# Substitutions in an antibody Fv directed at an actinomycete oxidoreductase domain

The target was a protein from Actinomycetes containing a pyridine nucleotide-disulphide oxidoreductase dimerisation domain, and the sequence used may represent only one domain of it.

Target sequence: MFTTPELGRVGLSETEALHAGYGIRIATMPVSAIPRARTVGQLDGAWKAVVERGTDRILGAALHGRGSSEVIAVIHMAMLGDVPYQQLRDAVITHPTMAEGLQLLFSDAFLAP

The site spanned the helix from Thr15 to Ala20, the following Gly21–Gly23 loop, the segment from Glu52 to Leu59, and a second helical stretch from His76 to Leu80, with Leu12 and Asp82 in nearby loops.

Starting Fv: VH: EVQLQQSGPGLVKPSQTLSLTCAISGDSLSSRRNTWNWIRQSPSRGLEWLGRTFVGGEPYNDYAVSVKSRITINPDTSKNQFSLQLNSVTPEDTAVYYCARYQKSREGLRYKIKEDVWGQGTMVTVSS VL: QAVVTQPASVSGSPGQSITISCTGTSSDAGLMNFVSWYQQHPGKAPKLIIYEVSKRPSGISYRFSGSKSGNTASLTISGLQAEDEANYYCSSFSGKMSFGGGTKVTVL

Co-folded model of the target and the binder:
């Protein structure tokens, strides 16, 4: 049985941010890196975020995978509050949850310089 | 009113370093909305963006590929100025040099492009 | 290498309308969404006359308008006047700022 993983999206894509004249950094992570996804065996998808260089604000995100429609709300609120990405990276998010993947997404492992 | 005032020598000998300064009044170099740019113009190349500096948060510079090996842009927040250094100049670097502010803003999740402000221009000739 | 291209020159008679094109050289569909236009008279710095394709800064005449269609942005000058004789540049971003080669407008 096919199921299409959820898609959650907010803000600017990478291309949109570049055309708006932003300096950016890109975070990309496979859903299989998230402990909860491994525990429930739902490994399809990837998460992508666009971070403004210099200010560290999140300009946008596209999350494809289990629970993405719920997790995107955390990014949406962070963006509305002008919260820099480090606060998501360094937050103590409940384990195991899909949302804890935000700590990994914004880590040095997945956020390009 | 925002003004960008340029200074620096108009004649530079080949192989030497071109140095220009842009002083800002009416705005802050450290604004997180602004990047601070150098652009030059010659008859053969037209308008050519050289690079930018940002210091409204974690500092960074970006440079055009064509000059990346020779260019440095230095912000000086204490003087509210930023400078251009272009090393190893040749007659092909003869141009009018402009500094410019490019301003962006975000209001909620809506993104706005703002107008920019230019300095008066400095003609720099590279000749023996 | 040019990111956007412009015609070298355009001419028109007083009172007429002219249009200057600015065409992206890549297949990137969004490149033209943030085009700006600059007017430059001899010996002067470029002056922003249109930003974000069609928006006019304060103090810029309504005779200047901008639009885009597909991969081409256009600047239209209506009611052409002698003082409109100048060079006109478009600019765009792909992370970094780029300028077109410029268009000389001649008023006949």

Nothing was tested experimentally: all structures and effects on binding were computational predictions. Binder residues are marked HC (heavy chain) or LC (light chain) and numbered sequentially along each chain, not by an antibody scheme. Unmarked residues belong to the target.

## HC Y111F

HC Tyr111, in CDR-H3, lay against Leu12, Tyr22 and Leu59. Removing its hydroxyl was predicted to be binding-neutral, and the starting design was retained. HC Phe111 made no persistent contact with the target, which suggested that the original packing contributed little at this stage.

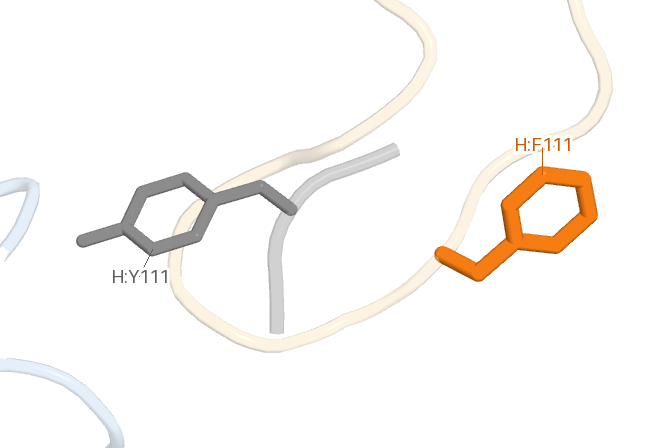
HC Y111F, with the old side chain (gray) overlaid on the new pose (orange); target residues, blue in the close-ups, were too distant to draw. Here and below, any dashes link polar atoms that lie close in one sampled model; the text goes by what most predictions agree on, which may be fewer bonds.

## HC G57D

HC Gly57, in CDR-H2, only grazed Gly54. Predicted binding by the G57D variant resembled that of the best design so far, and the substitution was not kept. HC Asp57 formed a backbone hydrogen bond with Gly54 and a salt bridge with the target's Arg57. These gains may have been offset elsewhere: HC Glu58 approached the like-charged Asp56, HC Tyr111 left Leu59, and LC Gly95 lost its backbone hydrogen bond with Leu18.

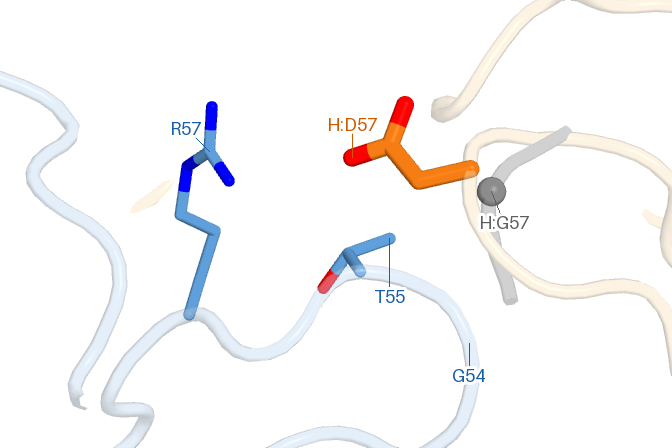
HC G57D with target Gly54, Thr55 and Arg57.

## HC R32I

HC Arg32, in CDR-H1, formed a salt bridge with Asp82 but also rested against the like-charged Arg57. In the R32I variant, the modelled interaction was preserved, and the starting design again stood. HC Ile32 still touched Arg57, so losing the salt bridge was plausibly balanced by relief of repulsion. Other contacts also shifted: HC Asp62 paired with Arg53, for example, while HC Arg106 lost its hydrogen bond to Met79.

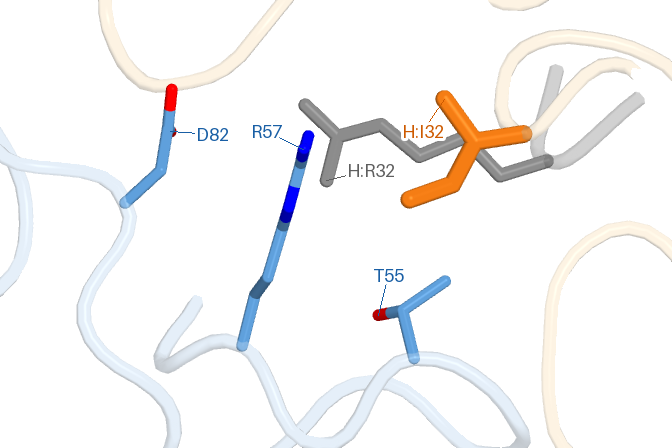
HC R32I with target Thr55, Arg57 and Asp82.

## HC F54Q

HC Phe54, in CDR-H2, covered Gly54 and Thr55. F54Q was predicted to be a large loss for binding and was discarded. The variant could not be placed reliably on the target. Glycine leaves its backbone exposed, and a flat ring probably covered that surface better than a flexible, polar amide could.

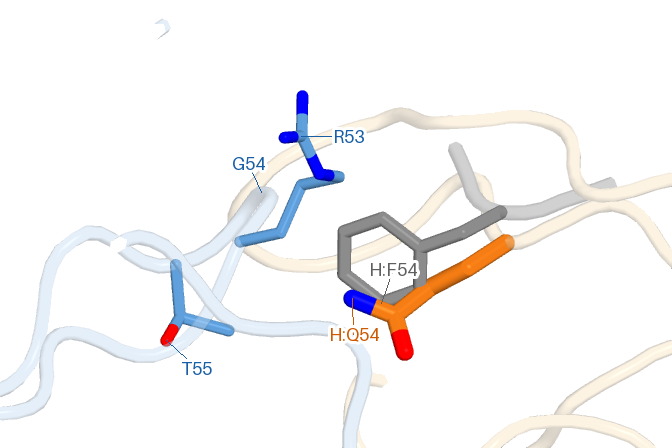
HC F54Q overlaid on the earlier design's pose, with target Arg53, Gly54 and Thr55.

## HC Y60Q

HC Tyr60, also in CDR-H2, leaned on Arg53 and Gly54. Computed binding by the Y60Q variant trailed far behind that of the best design so far, and tyrosine was retained. The binding geometry became uncertain, so no new contacts could be assigned. Glutamine can form hydrogen bonds, but it lacks the broad face that probably supported packing against this turn.

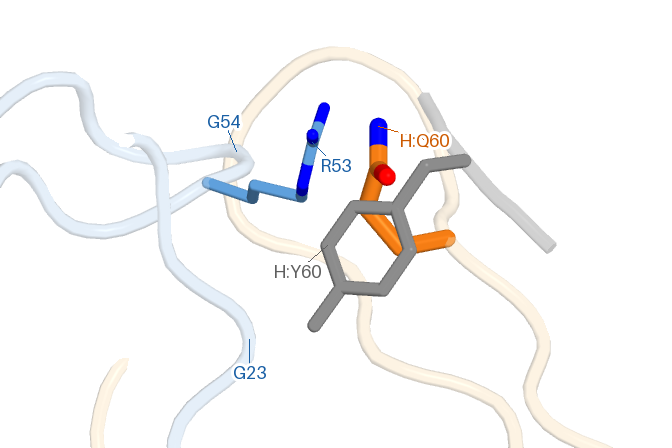
HC Y60Q with target Gly23, Arg53 and Gly54.

## LC F93Y

LC Phe93, in CDR-L3, contacted His19 and Gly21. In the F93Y variant, the predicted interaction was strengthened, and this became the best design so far. LC Tyr93 touched the same residues, with no new hydrogen bond to the target. The contacts therefore did not explain the gain.

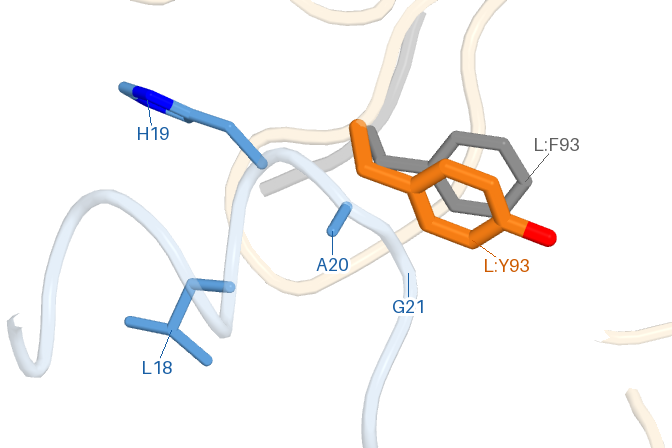
LC F93Y with target Leu18, His19, Ala20 and Gly21.

## HC Y60R

HC Tyr60, the ring against Arg53 and Gly54, was next replaced with arginine. Y60R was a large predicted loss for binding and was not carried forward. No dependable pose emerged. A positive charge beside Arg53 may have been unfavorable, but neutral glutamine had also fared badly, making loss of the aromatic ring the simpler explanation for both.

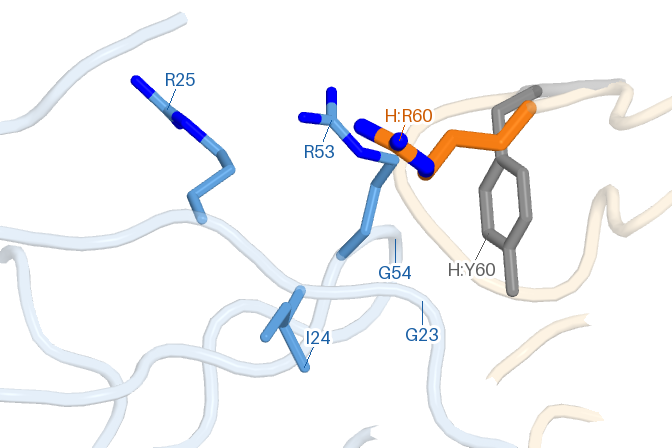
HC Y60R overlaid on the earlier design's pose, with target Gly23, Ile24, Arg25, Arg53 and Gly54.

## LC F34M

LC Phe34, in CDR-L1, sat against His19 and Ala20 at the end of the first helix. Modelled binding by the F34M variant fell far below that of the best design so far, and it was set aside. Its position on the target was unresolved. Since methionine is also nonpolar, the rigidity and shape of the ring seemed to matter beyond hydrophobicity alone.

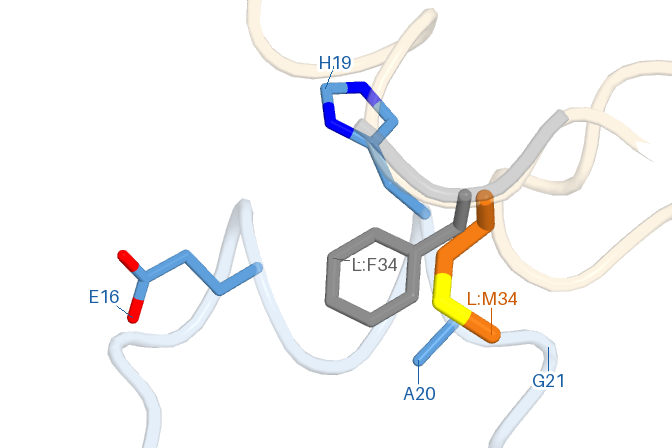
LC F34M overlaid on the earlier design's pose, with target Glu16, His19, Ala20 and Gly21.

## HC K104H

HC Lys104, in CDR-H3, lay along Tyr22 and formed a salt bridge with Glu52, close to the like-charged Arg57. In the K104H variant, the predicted interaction was greatly weakened, so lysine stayed. The model yielded no trustworthy arrangement of the complex. Histidine is shorter and mostly uncharged at neutral pH, and it probably lacked the reach or charge this position needed.

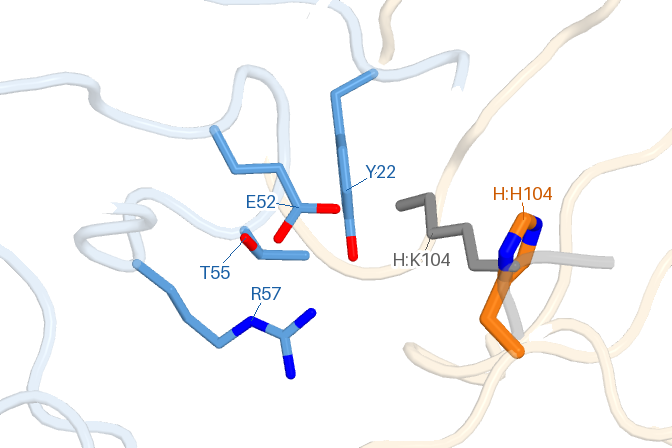
HC K104H with target Tyr22, Glu52, Thr55 and Arg57.

## HC G57T

HC Gly57, in marginal contact with Gly54, was changed to threonine. G57T was computed to be a large loss for binding and was dropped. HC Thr57 made the same backbone hydrogen bond with Gly54 as aspartate had, but no salt bridge. The contacts did not account for so large a loss. One possibility was that the loop needed a backbone conformation accessible to glycine and aspartate but strained for a β-branched residue.

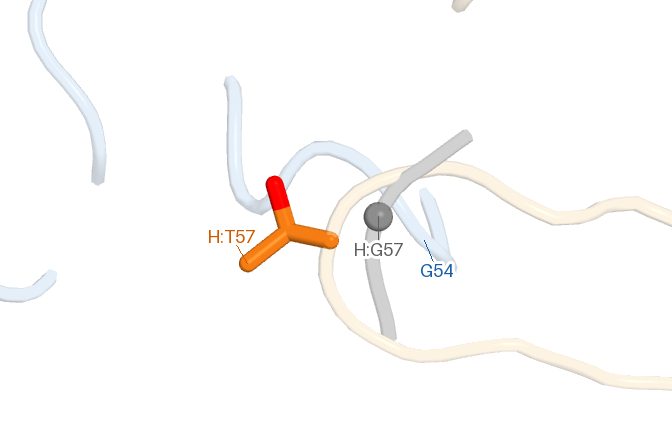
HC G57T with target Gly54.

## LC Y93N

LC Tyr93 rested on His19 and Gly21. Predicted binding by the Y93N variant trailed that of the best design so far, which kept its tyrosine. LC Asn93 gave up the ring packing and formed a backbone hydrogen bond with His19, while LC Gly30 lost its own hydrogen bond to that residue. This exchange of polar contacts apparently did not make up for the missing aromatic surface.

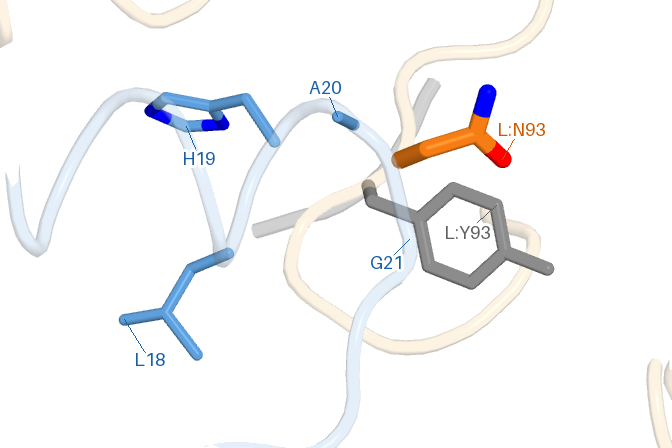
LC Y93N with target Leu18, His19, Ala20 and Gly21.

## LC A29G

LC Ala29, in CDR-L1, only brushed Thr15 and His19. In the A29G variant, the computed interaction was greatly weakened, and alanine was retained. LC Gly29 had no stable target contact, but so small a change in contacts hardly explained the result. A second glycine next to LC Gly30 may have loosened the loop that held LC Asp28, LC Gly30 and LC Leu31 against His19.

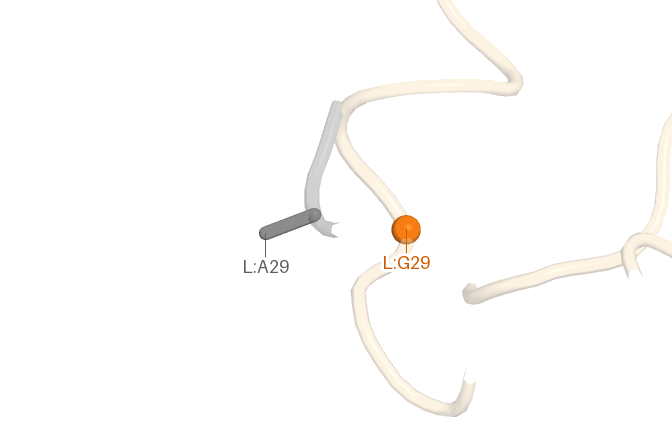
LC A29G, with the old binder overlaid on the new pose and no target residue near enough to draw.

## HC R110I

HC Arg110, in CDR-H3, made only glancing contact with Leu80. R110I was a predicted gain for binding and joined LC F93Y in the best design so far. HC Ile110 settled on Leu12 and Leu59, a nonpolar patch that presumably suited a branched hydrocarbon better than a charged side chain. In addition, HC Arg106 gained packing and a hydrogen bond to the backbone at Leu80, and HC Arg32 bonded to the backbone of Thr55. Part of the benefit may thus have been indirect.

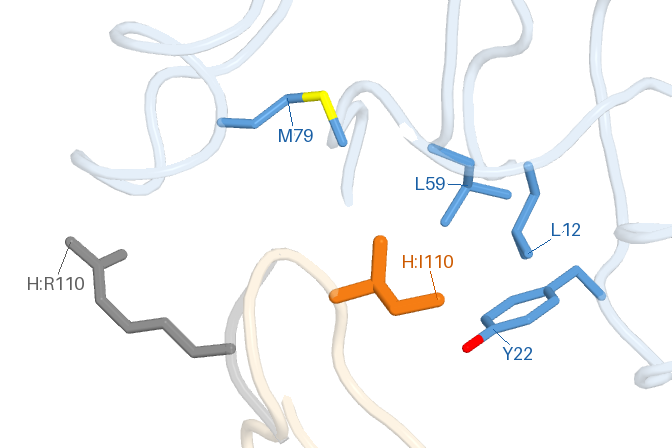
HC R110I, with the old binder overlaid on the new pose, beside target Leu12, Tyr22, Leu59 and Met79.

## HC K104R/LC F34Y

Before this double substitution, HC Lys104 contacted Tyr22 and paired with Glu52, while LC Phe34 touched Glu16, His19 and Ala20. Predicted binding by the K104R/F34Y variant surpassed that of the best design so far, and both substitutions were carried forward.

HC Arg104 lacked the Glu52 salt bridge, but stayed against Tyr22 and hydrogen-bonded to it and to the backbone of Ala20 and Gly21. LC Tyr34 kept the contacts of phenylalanine. Elsewhere, HC Arg106 gained a salt bridge with Asp82, and LC Asp28 gained packing on His19. A guanidinium group on a long side chain is well suited to bridging backbone carbonyls, which may have helped. Neither substitution was examined alone, however, so the gain could not be assigned to either.

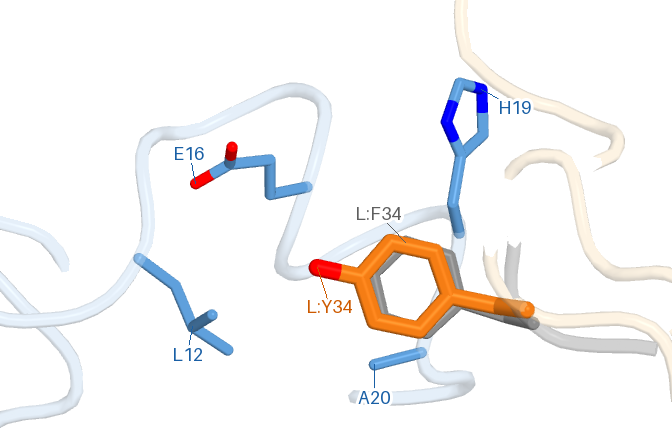
LC F34Y, from the double substitution, with target Leu12, Glu16, His19 and Ala20.

## LC Y93F

LC Tyr93, still against His19 and Gly21, was returned to phenylalanine. In the Y93F variant, the modelled interaction was preserved, and the tyrosine design remained the best so far. LC Phe93 made the same contacts. Together with the asparagine result, this suggested that the ring mattered more than the hydroxyl, whose earlier advantage was not evident in this background.

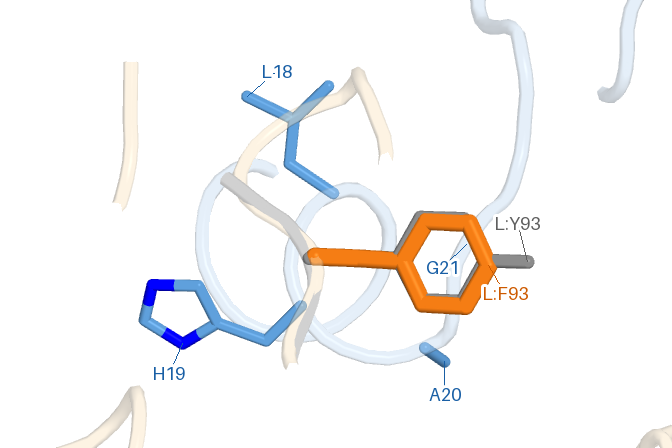
LC Y93F with target Leu18, His19, Ala20 and Gly21.

## The resulting design

The best design overall carried HC K104R/R110I and LC F34Y/F93Y. It was predicted to bind far better than the starting Fv, and its interface was modelled with confidence. In this complex, HC Ile110 covered Leu12, Tyr22 and Leu59, the patch first occupied by HC Tyr111. That tyrosine now lay against Arg57 and Asp82 and hydrogen-bonded to Asp82.

Final Fv: VH: EVQLQQSGPGLVKPSQTLSLTCAISGDSLSSRRNTWNWIRQSPSRGLEWLGRTFVGGEPYNDYAVSVKSRITINPDTSKNQFSLQLNSVTPEDTAVYYCARYQRSREGLIYKIKEDVWGQGTMVTVSS VL: QAVVTQPASVSGSPGQSITISCTGTSSDAGLMNYVSWYQQHPGKAPKLIIYEVSKRPSGISYRFSGSKSGNTASLTISGLQAEDEANYYCSSYSGKMSFGGGTKVTVL

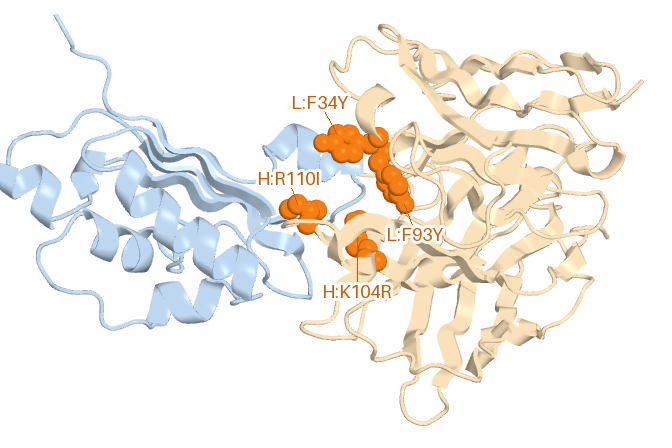
The final complex, with the target in pale blue, the binder in pale orange and side chains differing from the start as orange spheres.

## What the predictions favored against this target

The predictions favored aromatic rings on two surfaces rich in small residues: HC Phe54 and HC Tyr60 over Arg53–Thr55, and phenylalanine or tyrosine at LC 34 and LC 93 around His19–Gly21. In CDR-H3, they favored a nonpolar side chain at HC 110 for Leu12 and Leu59, and a long, basic one at HC 104 beside Tyr22. Arginine at HC 104 was supported only in combination with LC Tyr34. HC Arg106 and HC Leu109 engaged the region from His76 to Asp82, and LC Asp28, LC Gly30 and LC Leu31 surrounded His19, although none of these was varied.

HC 32 and HC 111 tolerated the substitutions tried early on, and a new salt bridge from HC 57 brought no net predicted gain. The predictions argued against non-aromatic replacements for the four rings and against histidine at HC 104. They also disfavored threonine at HC 57 and glycine at LC 29, positions where the original residue scarcely touched the target but may have set the shape of a binding loop.